# Reshaping a minibinder for a bacterial acyltransferase

How does a small protein cover a surface where greasy side chains lie among polar groups and exposed loop backbone? Burying the hydrophobic parts is favorable, but every polar group stripped of water needs a new partner. That is the problem a bacterial acyltransferase poses to this 64-residue minibinder. All structures and binding outcomes here come from a computer model, and none from an experiment.

The target: MKNFIVSIFGILFFRWAYPGFDYHNVPFRLVMKCFLAQKILRINSHVPWPVHWTSEVKGIENIQRGPESPGLSVGCYIDGRNGIIIEDNVWLGPKISIISMNHNLLDYNAYVKANPIRIGRDSLISANCIILAGVELGPHTVVAAGAVVTKSFLEGNQLIGGNPAGVIKKLDFYNENLDQLV

The starting binder: GEPKMTFEEFKKLAKEMIGVDVTEKDYKKFLYFLKILYGDNPTPEQVEQFAHDFLSPPPNLDKQ

Predicted complex (target, then binder):
């Protein structure tokens, strides 16, 4: 029902509530719950995309999200102050932390500049993962649940996991048939 | 090995959680990542938890 019942009034309402939001990528019922939390209860009201009330999102101006909504899943911590780039068809699981900001180890009142975090296309960030500052993930990088990613994995087509994360196995290229079934 | 969550079970869960009628294409995506993450013999608890994670929210739902 939800994915069939998209009225012109509903589309106009969500465009007003969430400017630039790609309504078709998120189920209507979930967007409505986020709207109630963000606009009525004023939880995460600074974020112009749907965000779960238990999530925290910072540095929104430095997040290049495409059609994705970082923080939409339960309990996420998204710190974009030093930059986060999310490429197409990236899947962000619940309770993840994407932390683009590091303190200077010799002066906790200062930051270390780092490249933006980049999550390559067709990647999956499983539940409870932590992605640290400066990390770049190549295309089709699957991050196993609970992983702590402290360095970049640029090759792509890999399952990574553990704390600190390492390569568990190589994967075939992303199966485009999942998106283009005959 | 114990059968994974069936398509009908997956469809029912998706309807309950997010109010959408998922397709076989969506279910195949779920199975694909389930196998990558947990191999050929996931526990019932792993299947259940991953199904909830996958549907919060799923990527690129098939058009209805």
């Amino acid at each position: 029902m939800k994915n069939f019942i998209v009225s012109i009034f509903g589309i106009l309402f969500f465009r007003w509530a969430y400017p630039g939001f790609d309504y078709h990528n998120v189920p209507f019922r979930l967007v409505m719950k986020c709207f109630l939390a963000q606009k009525i209860l004023r939880i995460n009201s600074h974020v112009p995309w749907p965000v779960h009330w238990t999530s925290e999102v910072k540095g929104i101006e430095n997040i290049q999200r495409g059609p994705e909504s970082p923080g939409l899943s339960v309990g996420c911590y998204i710190d974009g102050r030093n930059g986060i780039i999310i490429e197409d068809n990236v899947w962000l699981g619940p309770k993840i932390s994407i932390i683009s900001m590091n303190h200077n180890l010799l002066d906790y009142n200062a930051y270390v500049k780092a490249n933006p975090i980049r999550i390559g296309r067709d990647s999956l960030i499983s539940a409870n993962c932590i992605i640290l500052a400066g990390v770049e993930l190549g295309p089709h990088t699957v991050v196993a649940a609970g992983a702590v990613v402290t360095k970049s994995f640029l090759e792509g087509n890999q399952l990574i996991g553990g704390n600190p994360a390492g390569v568990i196995k190589k994967l075939d290229f992303y199966n485009e048939n999942l998106d283009q079934l005959v | 090995g114990e059968p994974k969550m069936t398509f009908e079970e997956f469809k029912k869960l998706a309807k309950e959680m997010i109010g959408v009628d998922v397709t076989e294409k969506d279910y195949k995506k779920f199975l694909y990542f389930l196998k990558i993450l947990y191999g050929d013999n996931p526990t019932p608890e792993q299947v259940e938890q991953f199904a909830h994670d996958f549907l919060s929210p799923p990527p690129n739902l098939d058009k209805q």

On the binder's second helix, F33, I36 and L37 cover a hydrophobic patch formed by target L124, V142, A144, L159 and L171. Binder F50 and F54, on the third helix, meet target W91, and a proline-rich tail follows. Each mutant is built on the running best and compared with it, beginning with this design.

## P59Y

Binder P59 rests against target W91. What happens with a tyrosine there? The change is predicted to weaken binding. Y59 keeps W91 and also reaches target P27, so proline's rigidity may matter more than the added contact.

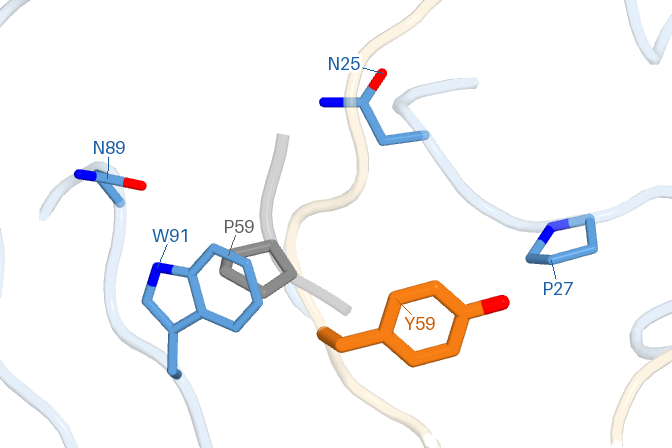
P59Y near target P27 and W91, with the old side chain gray, the new one orange and target residues blue. The close-ups each come from a single predicted structure, whose polar contacts are dashed; the text goes by what most predictions agree on, which may be fewer bonds.

## I36M and F54M

Binder I36 touches target V142, L159 and L171, while F54 touches target W91. Can methionines do both jobs? The pair is predicted to be strongly deleterious. The binder has no reliable placement, perhaps because flexible chains replace more rigid shapes.

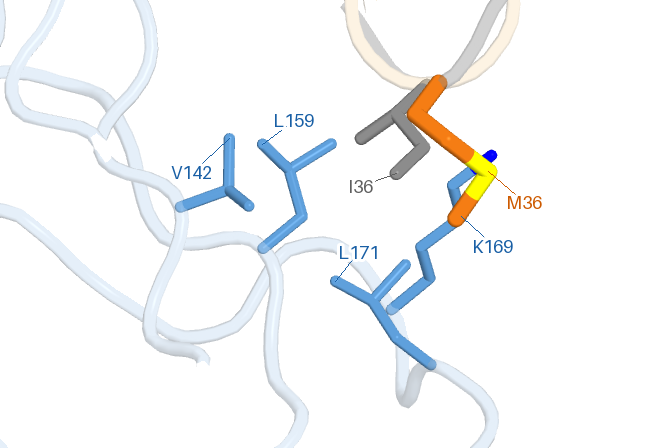
I36M laid onto the earlier pose, beside target V142, L159 and L171.

## G19Q and I36W

What about tryptophan on that patch in place of I36, plus glutamine at binder G19, which only grazes target R29? Predicted binding weakens sharply, and the binder's position is uncertain. The indole may crowd the patch, or the loop may need glycine's flexibility.

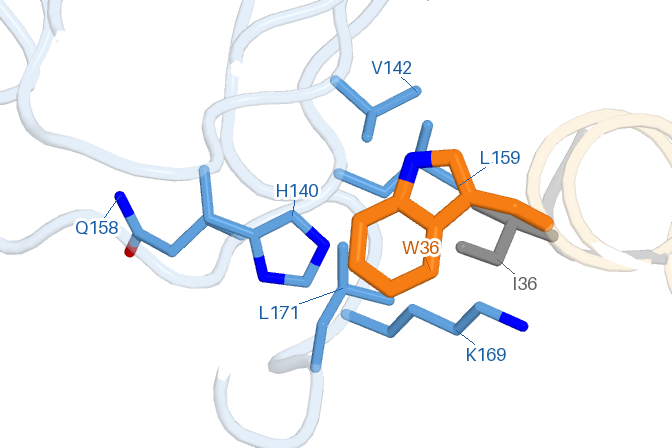
I36W laid onto the earlier pose, near target V142, L159 and L171.

## D53E and Q64I

Binder D53 lies against target P94, and Q64 has no lasting partner. How do a longer acid and a hydrophobic tip fare? Together they are predicted to be deleterious. The binder shifts, E53 meets target A127, and binder P59 leaves target W91. I64 finds no steady contact.

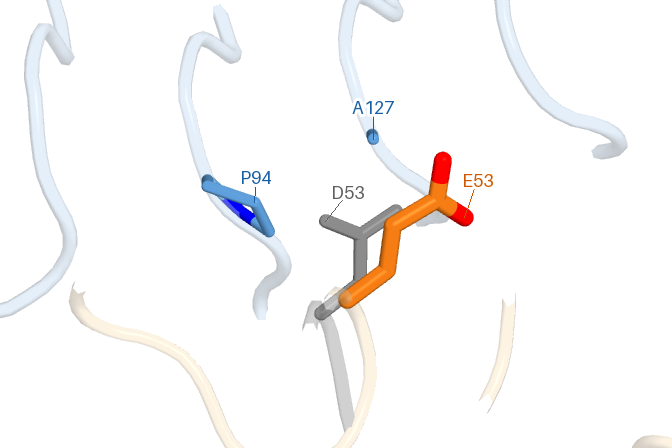
D53E beside target P94 and A127.

## F54A

Binder F54 leans on target W91. Is alanine enough? Trimming the ring is predicted to weaken binding and leaves no dependable pose. Since this change comes alone, it suggests that the large side chain helps seat the binder.

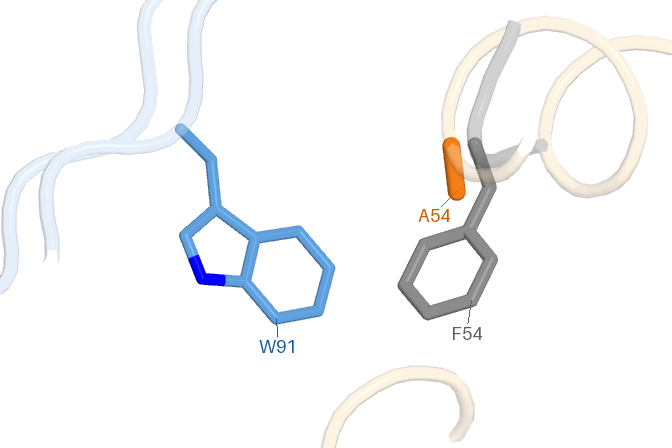
F54A beside target W91.

## I36V and N60L

Binder I36 sits on the hydrophobic patch, and N60 hydrogen-bonds to target N89. What if one shrinks and the other turns greasy? Binding is predicted to weaken. V36 loses target L159, though its backbone bonds to target K169. L60 covers target W91 and L124, but binder F54 and P59 lose W91, so the new packing may merely displace the old.

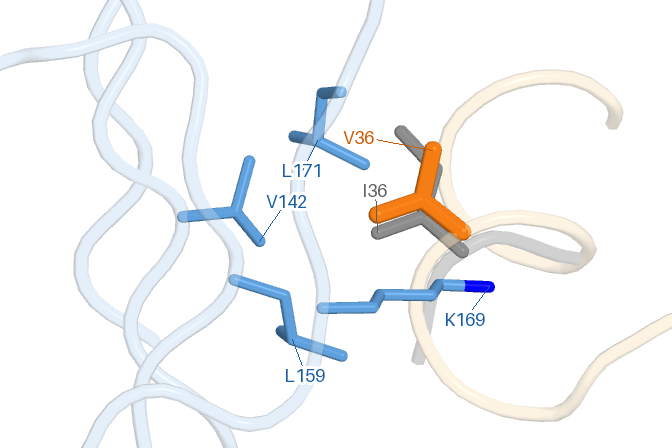
I36V among target V142, L159, K169 and L171.

## D62L

Binder D62, in the tail, has no steady target contact. What does leucine do there? It is predicted to strengthen binding greatly, and this mutant becomes the running best. L62 settles against target Y18 and P67, while binder D21 gains a backbone hydrogen bond to target N25. Aspartate prefers water, whereas leucine probably gives the tail a hydrophobic anchor.

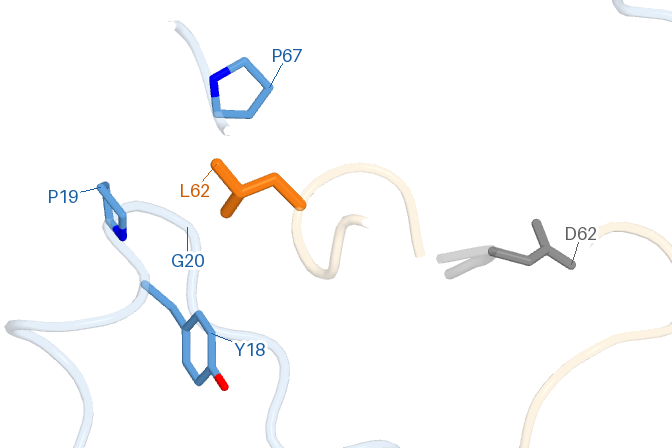
D62L near target Y18 and P67, with the old binder laid onto the new pose.

## D26Q and K29D

In the running best, binder K29 hydrogen-bonds to target N89, and D26 has no stable target partner. What follows from reversing the first charge and removing the second? The predicted result is much weaker binding. With no trustworthy pose, contacts cannot say which change is responsible.

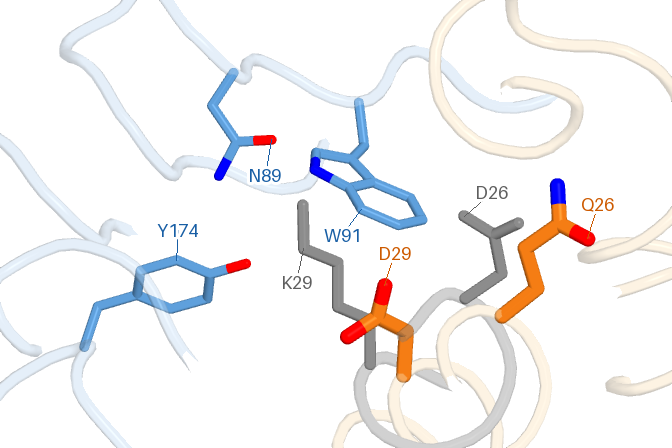
K29D and D26Q, with target N89, W91 and Y174.

## P57N

Binder P57 touches target S73. Does asparagine make a difference? The change is predicted to be about neutral and is not kept. N57 contacts target L72 and hydrogen-bonds to the backbone of target L92, but binder D21 loses its bond to target N25. Gains and losses may cancel.

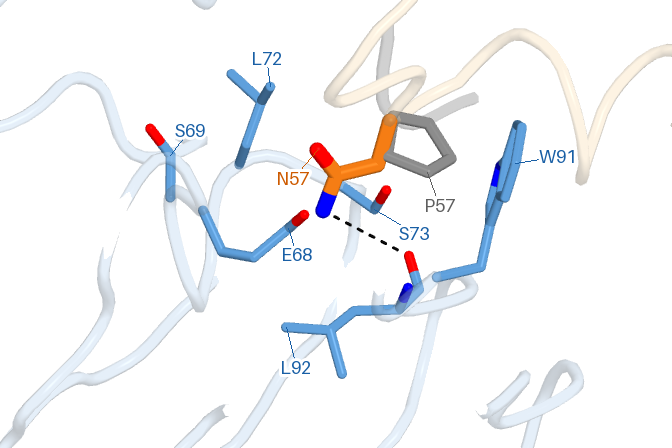
P57N near target L72, S73 and L92.

## K29D and L61F

Binder K29 bonds to target N89, and L61 lies on target P27. How do aspartate and phenylalanine compare? They are predicted to be highly deleterious. The model cannot place the binder with confidence, so the cause stays open.

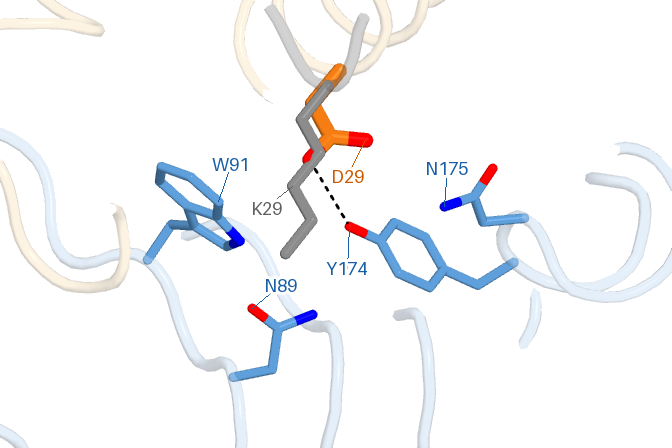
K29D near target N89, W91 and Y174.

## K28M and L37F

Binder K28 touches target L181, while L37 fits against target V142 and A144. What do methionine and phenylalanine bring? A large loss of predicted binding, with no settled pose. The ring may be too bulky at 37, though the lost lysine could also matter.

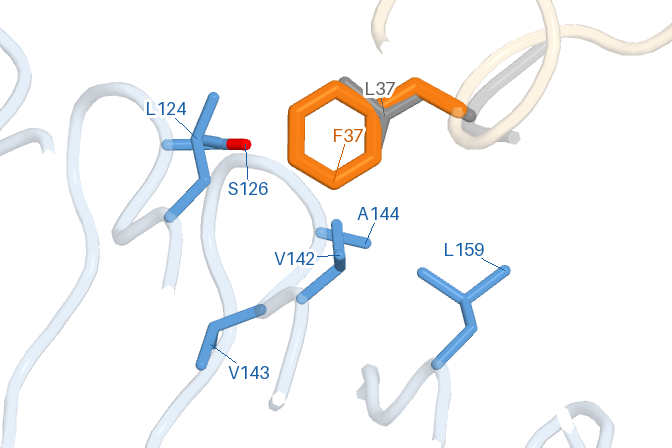
L37F laid onto the earlier pose, near target V142 and A144.

## K29H and Y32L

Binder Y32 hydrogen-bonds to target H140 and touches Y174 and L178. Can leucine replace it while histidine replaces K29, the partner of target N89? This mutant is predicted to weaken binding severely. Its placement is unresolved, but leucine cannot supply tyrosine's hydrogen bond, which may contribute.

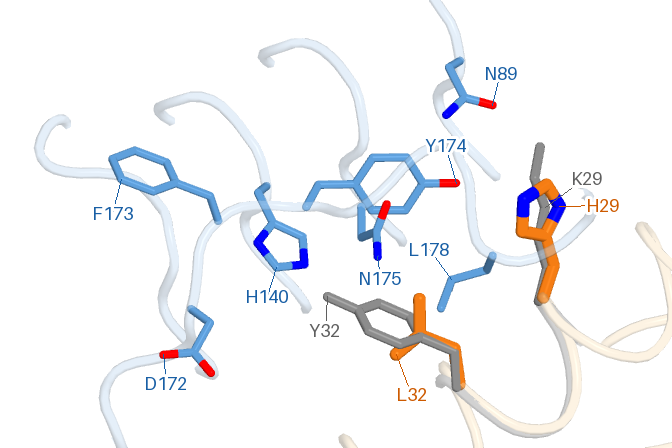
Y32L and K29H laid onto the earlier pose, near target N89, H140 and Y174.

## P57F and L61Y

Binder P57 and L61 meet target S73 and P27, respectively. Do aromatic rings suit these tail positions? Predicted binding falls steeply. No clear pose emerges, and one possibility is that the tail cannot fit both rings against the target's loops.

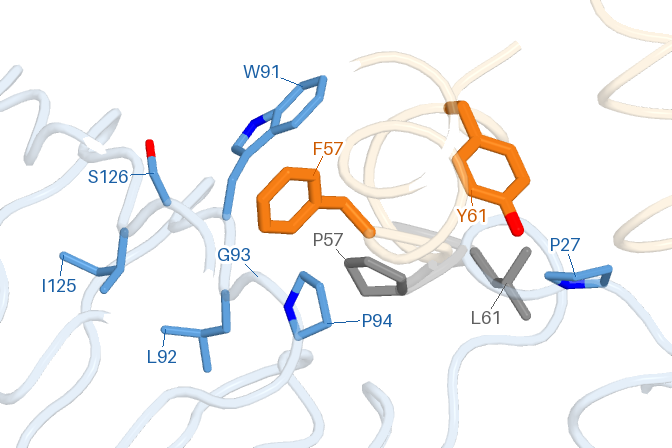
P57F and L61Y near target P27, W91 and P94.

## D53E

Binder D53 now touches target P94 and A127. What does glutamate do on its own? It is predicted to be deleterious. E53 keeps both partners, while target N25 trades its bond with binder D21 for contact with binder L62. The local contacts do not explain the loss.

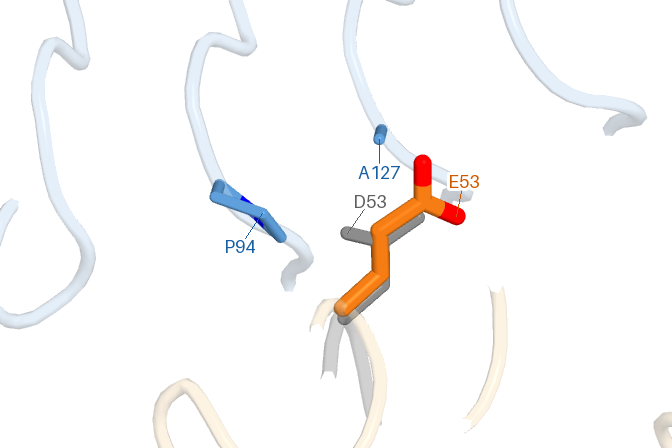
D53E with target P94 and A127.

## K25R and L37Y

Binder K25 lies against target D179, and L37 against target V142 and A144. How do arginine and tyrosine fare? They are predicted to weaken binding markedly, leaving the pose in doubt. A second aromatic at 37 again suggests limited room, although neither was tried alone.

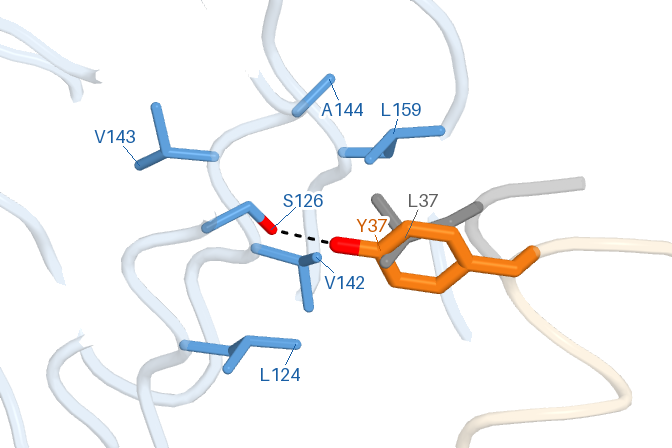
L37Y near target L124, V142 and A144.

## K28H and K29M

Binder K28 contacts target L181, and K29 bonds to target N89. What if both lysines go? The pair is predicted to be deleterious. H28 keeps L181, and M29 lies against target W91, Y174 and L178. That packing may not repay the lost charges or polar contact.

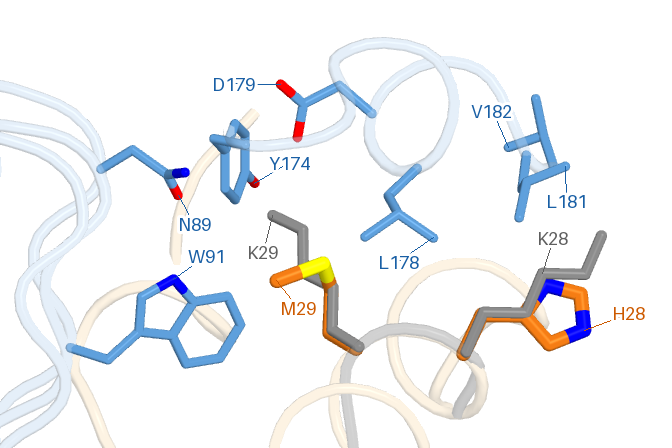
K29M and K28H near target W91, Y174, L178 and L181.

## K29D and P57N

Binder K29 bonds to target N89, and P57 rests on target S73. What happens when these familiar changes come together? The combination is predicted to be strongly beneficial and joins D62L in the running best.

The binder shifts. D29 touches target W91 and hydrogen-bonds to Y174, while binder K25 leaves target D179 to bond with Y174 and the backbone of E176. N57 bonds to the backbone of target S69 and forms a main-chain hydrogen bond with target L92. Unlike proline, asparagine has NH groups to donate. Since P57N alone was neutral and K29D fared badly in other pairings, the two probably cooperate to support the new pose.

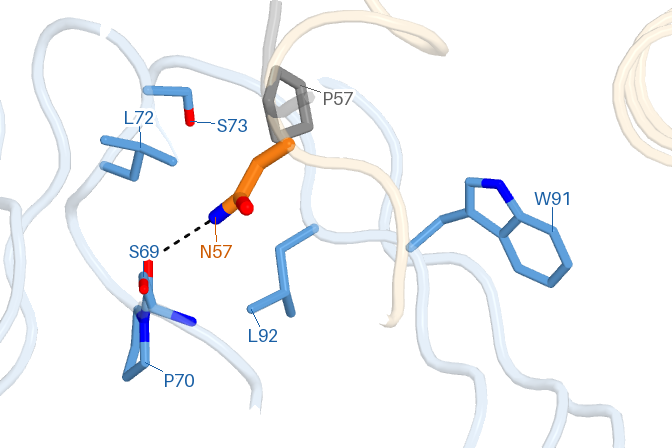
P57N near target S69, L72 and L92.

## L62K

Binder L62 now nestles among target F21, P27 and P50. Can lysine's long chain serve as well? The swap is predicted to weaken binding. K62 holds no steady contact, the binder shifts, and N57 loses its main-chain bond to target L92. A charged tip likely suits this greasy spot poorly.

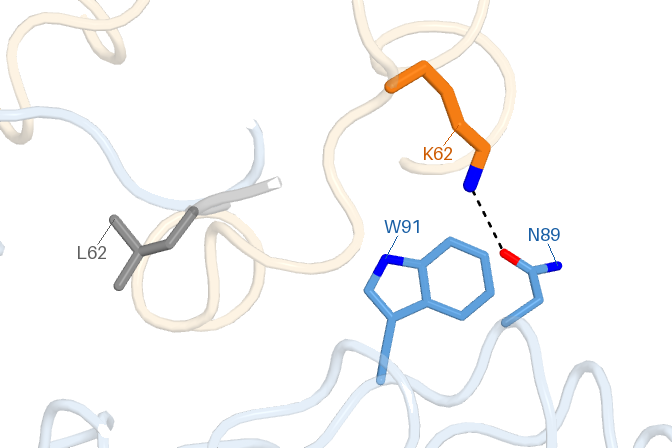
L62K with target N89 and W91, the old binder laid onto the new pose.

## What this target wants

The best design carries K29D, P57N and D62L and is predicted to bind far better than the start, with a confidently modelled interface.

Its sequence: GEPKMTFEEFKKLAKEMIGVDVTEKDYKDFLYFLKILYGDNPTPEQVEQFAHDFLSNPPNLLKQ

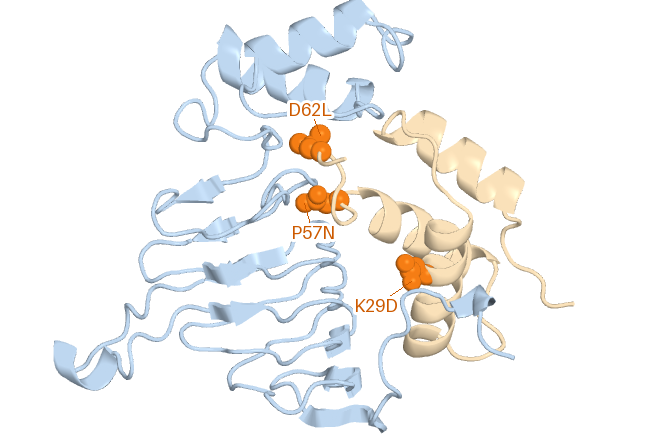
The final complex, with the target pale blue, the binder pale orange and the changed side chains as orange spheres.

The predictions favor a closely fitted hydrophobic center: binder I36 and L37 around target V142, and binder F33, F50 and F54 over the surface formed by target W91 and L124. They also favor a hydrophobic tail anchor, with leucine at binder 62 preferred over aspartate or lysine. Hydrogen bonds flank the center, from binder Y32 to target H140, from binder K25 and D29 to target Y174, and from binder N57 to the target's loop backbone. D29 and N57 are favored as a pair.

In the binder, single changes argue against alanine at 54, tyrosine at 59 and glutamate at 53. Paired changes argue, less firmly, against replacing Y32 or I36 and against aromatic rings at 37, 57 or 61. On this surface, the predictions favor fit and matched polar groups over added bulk.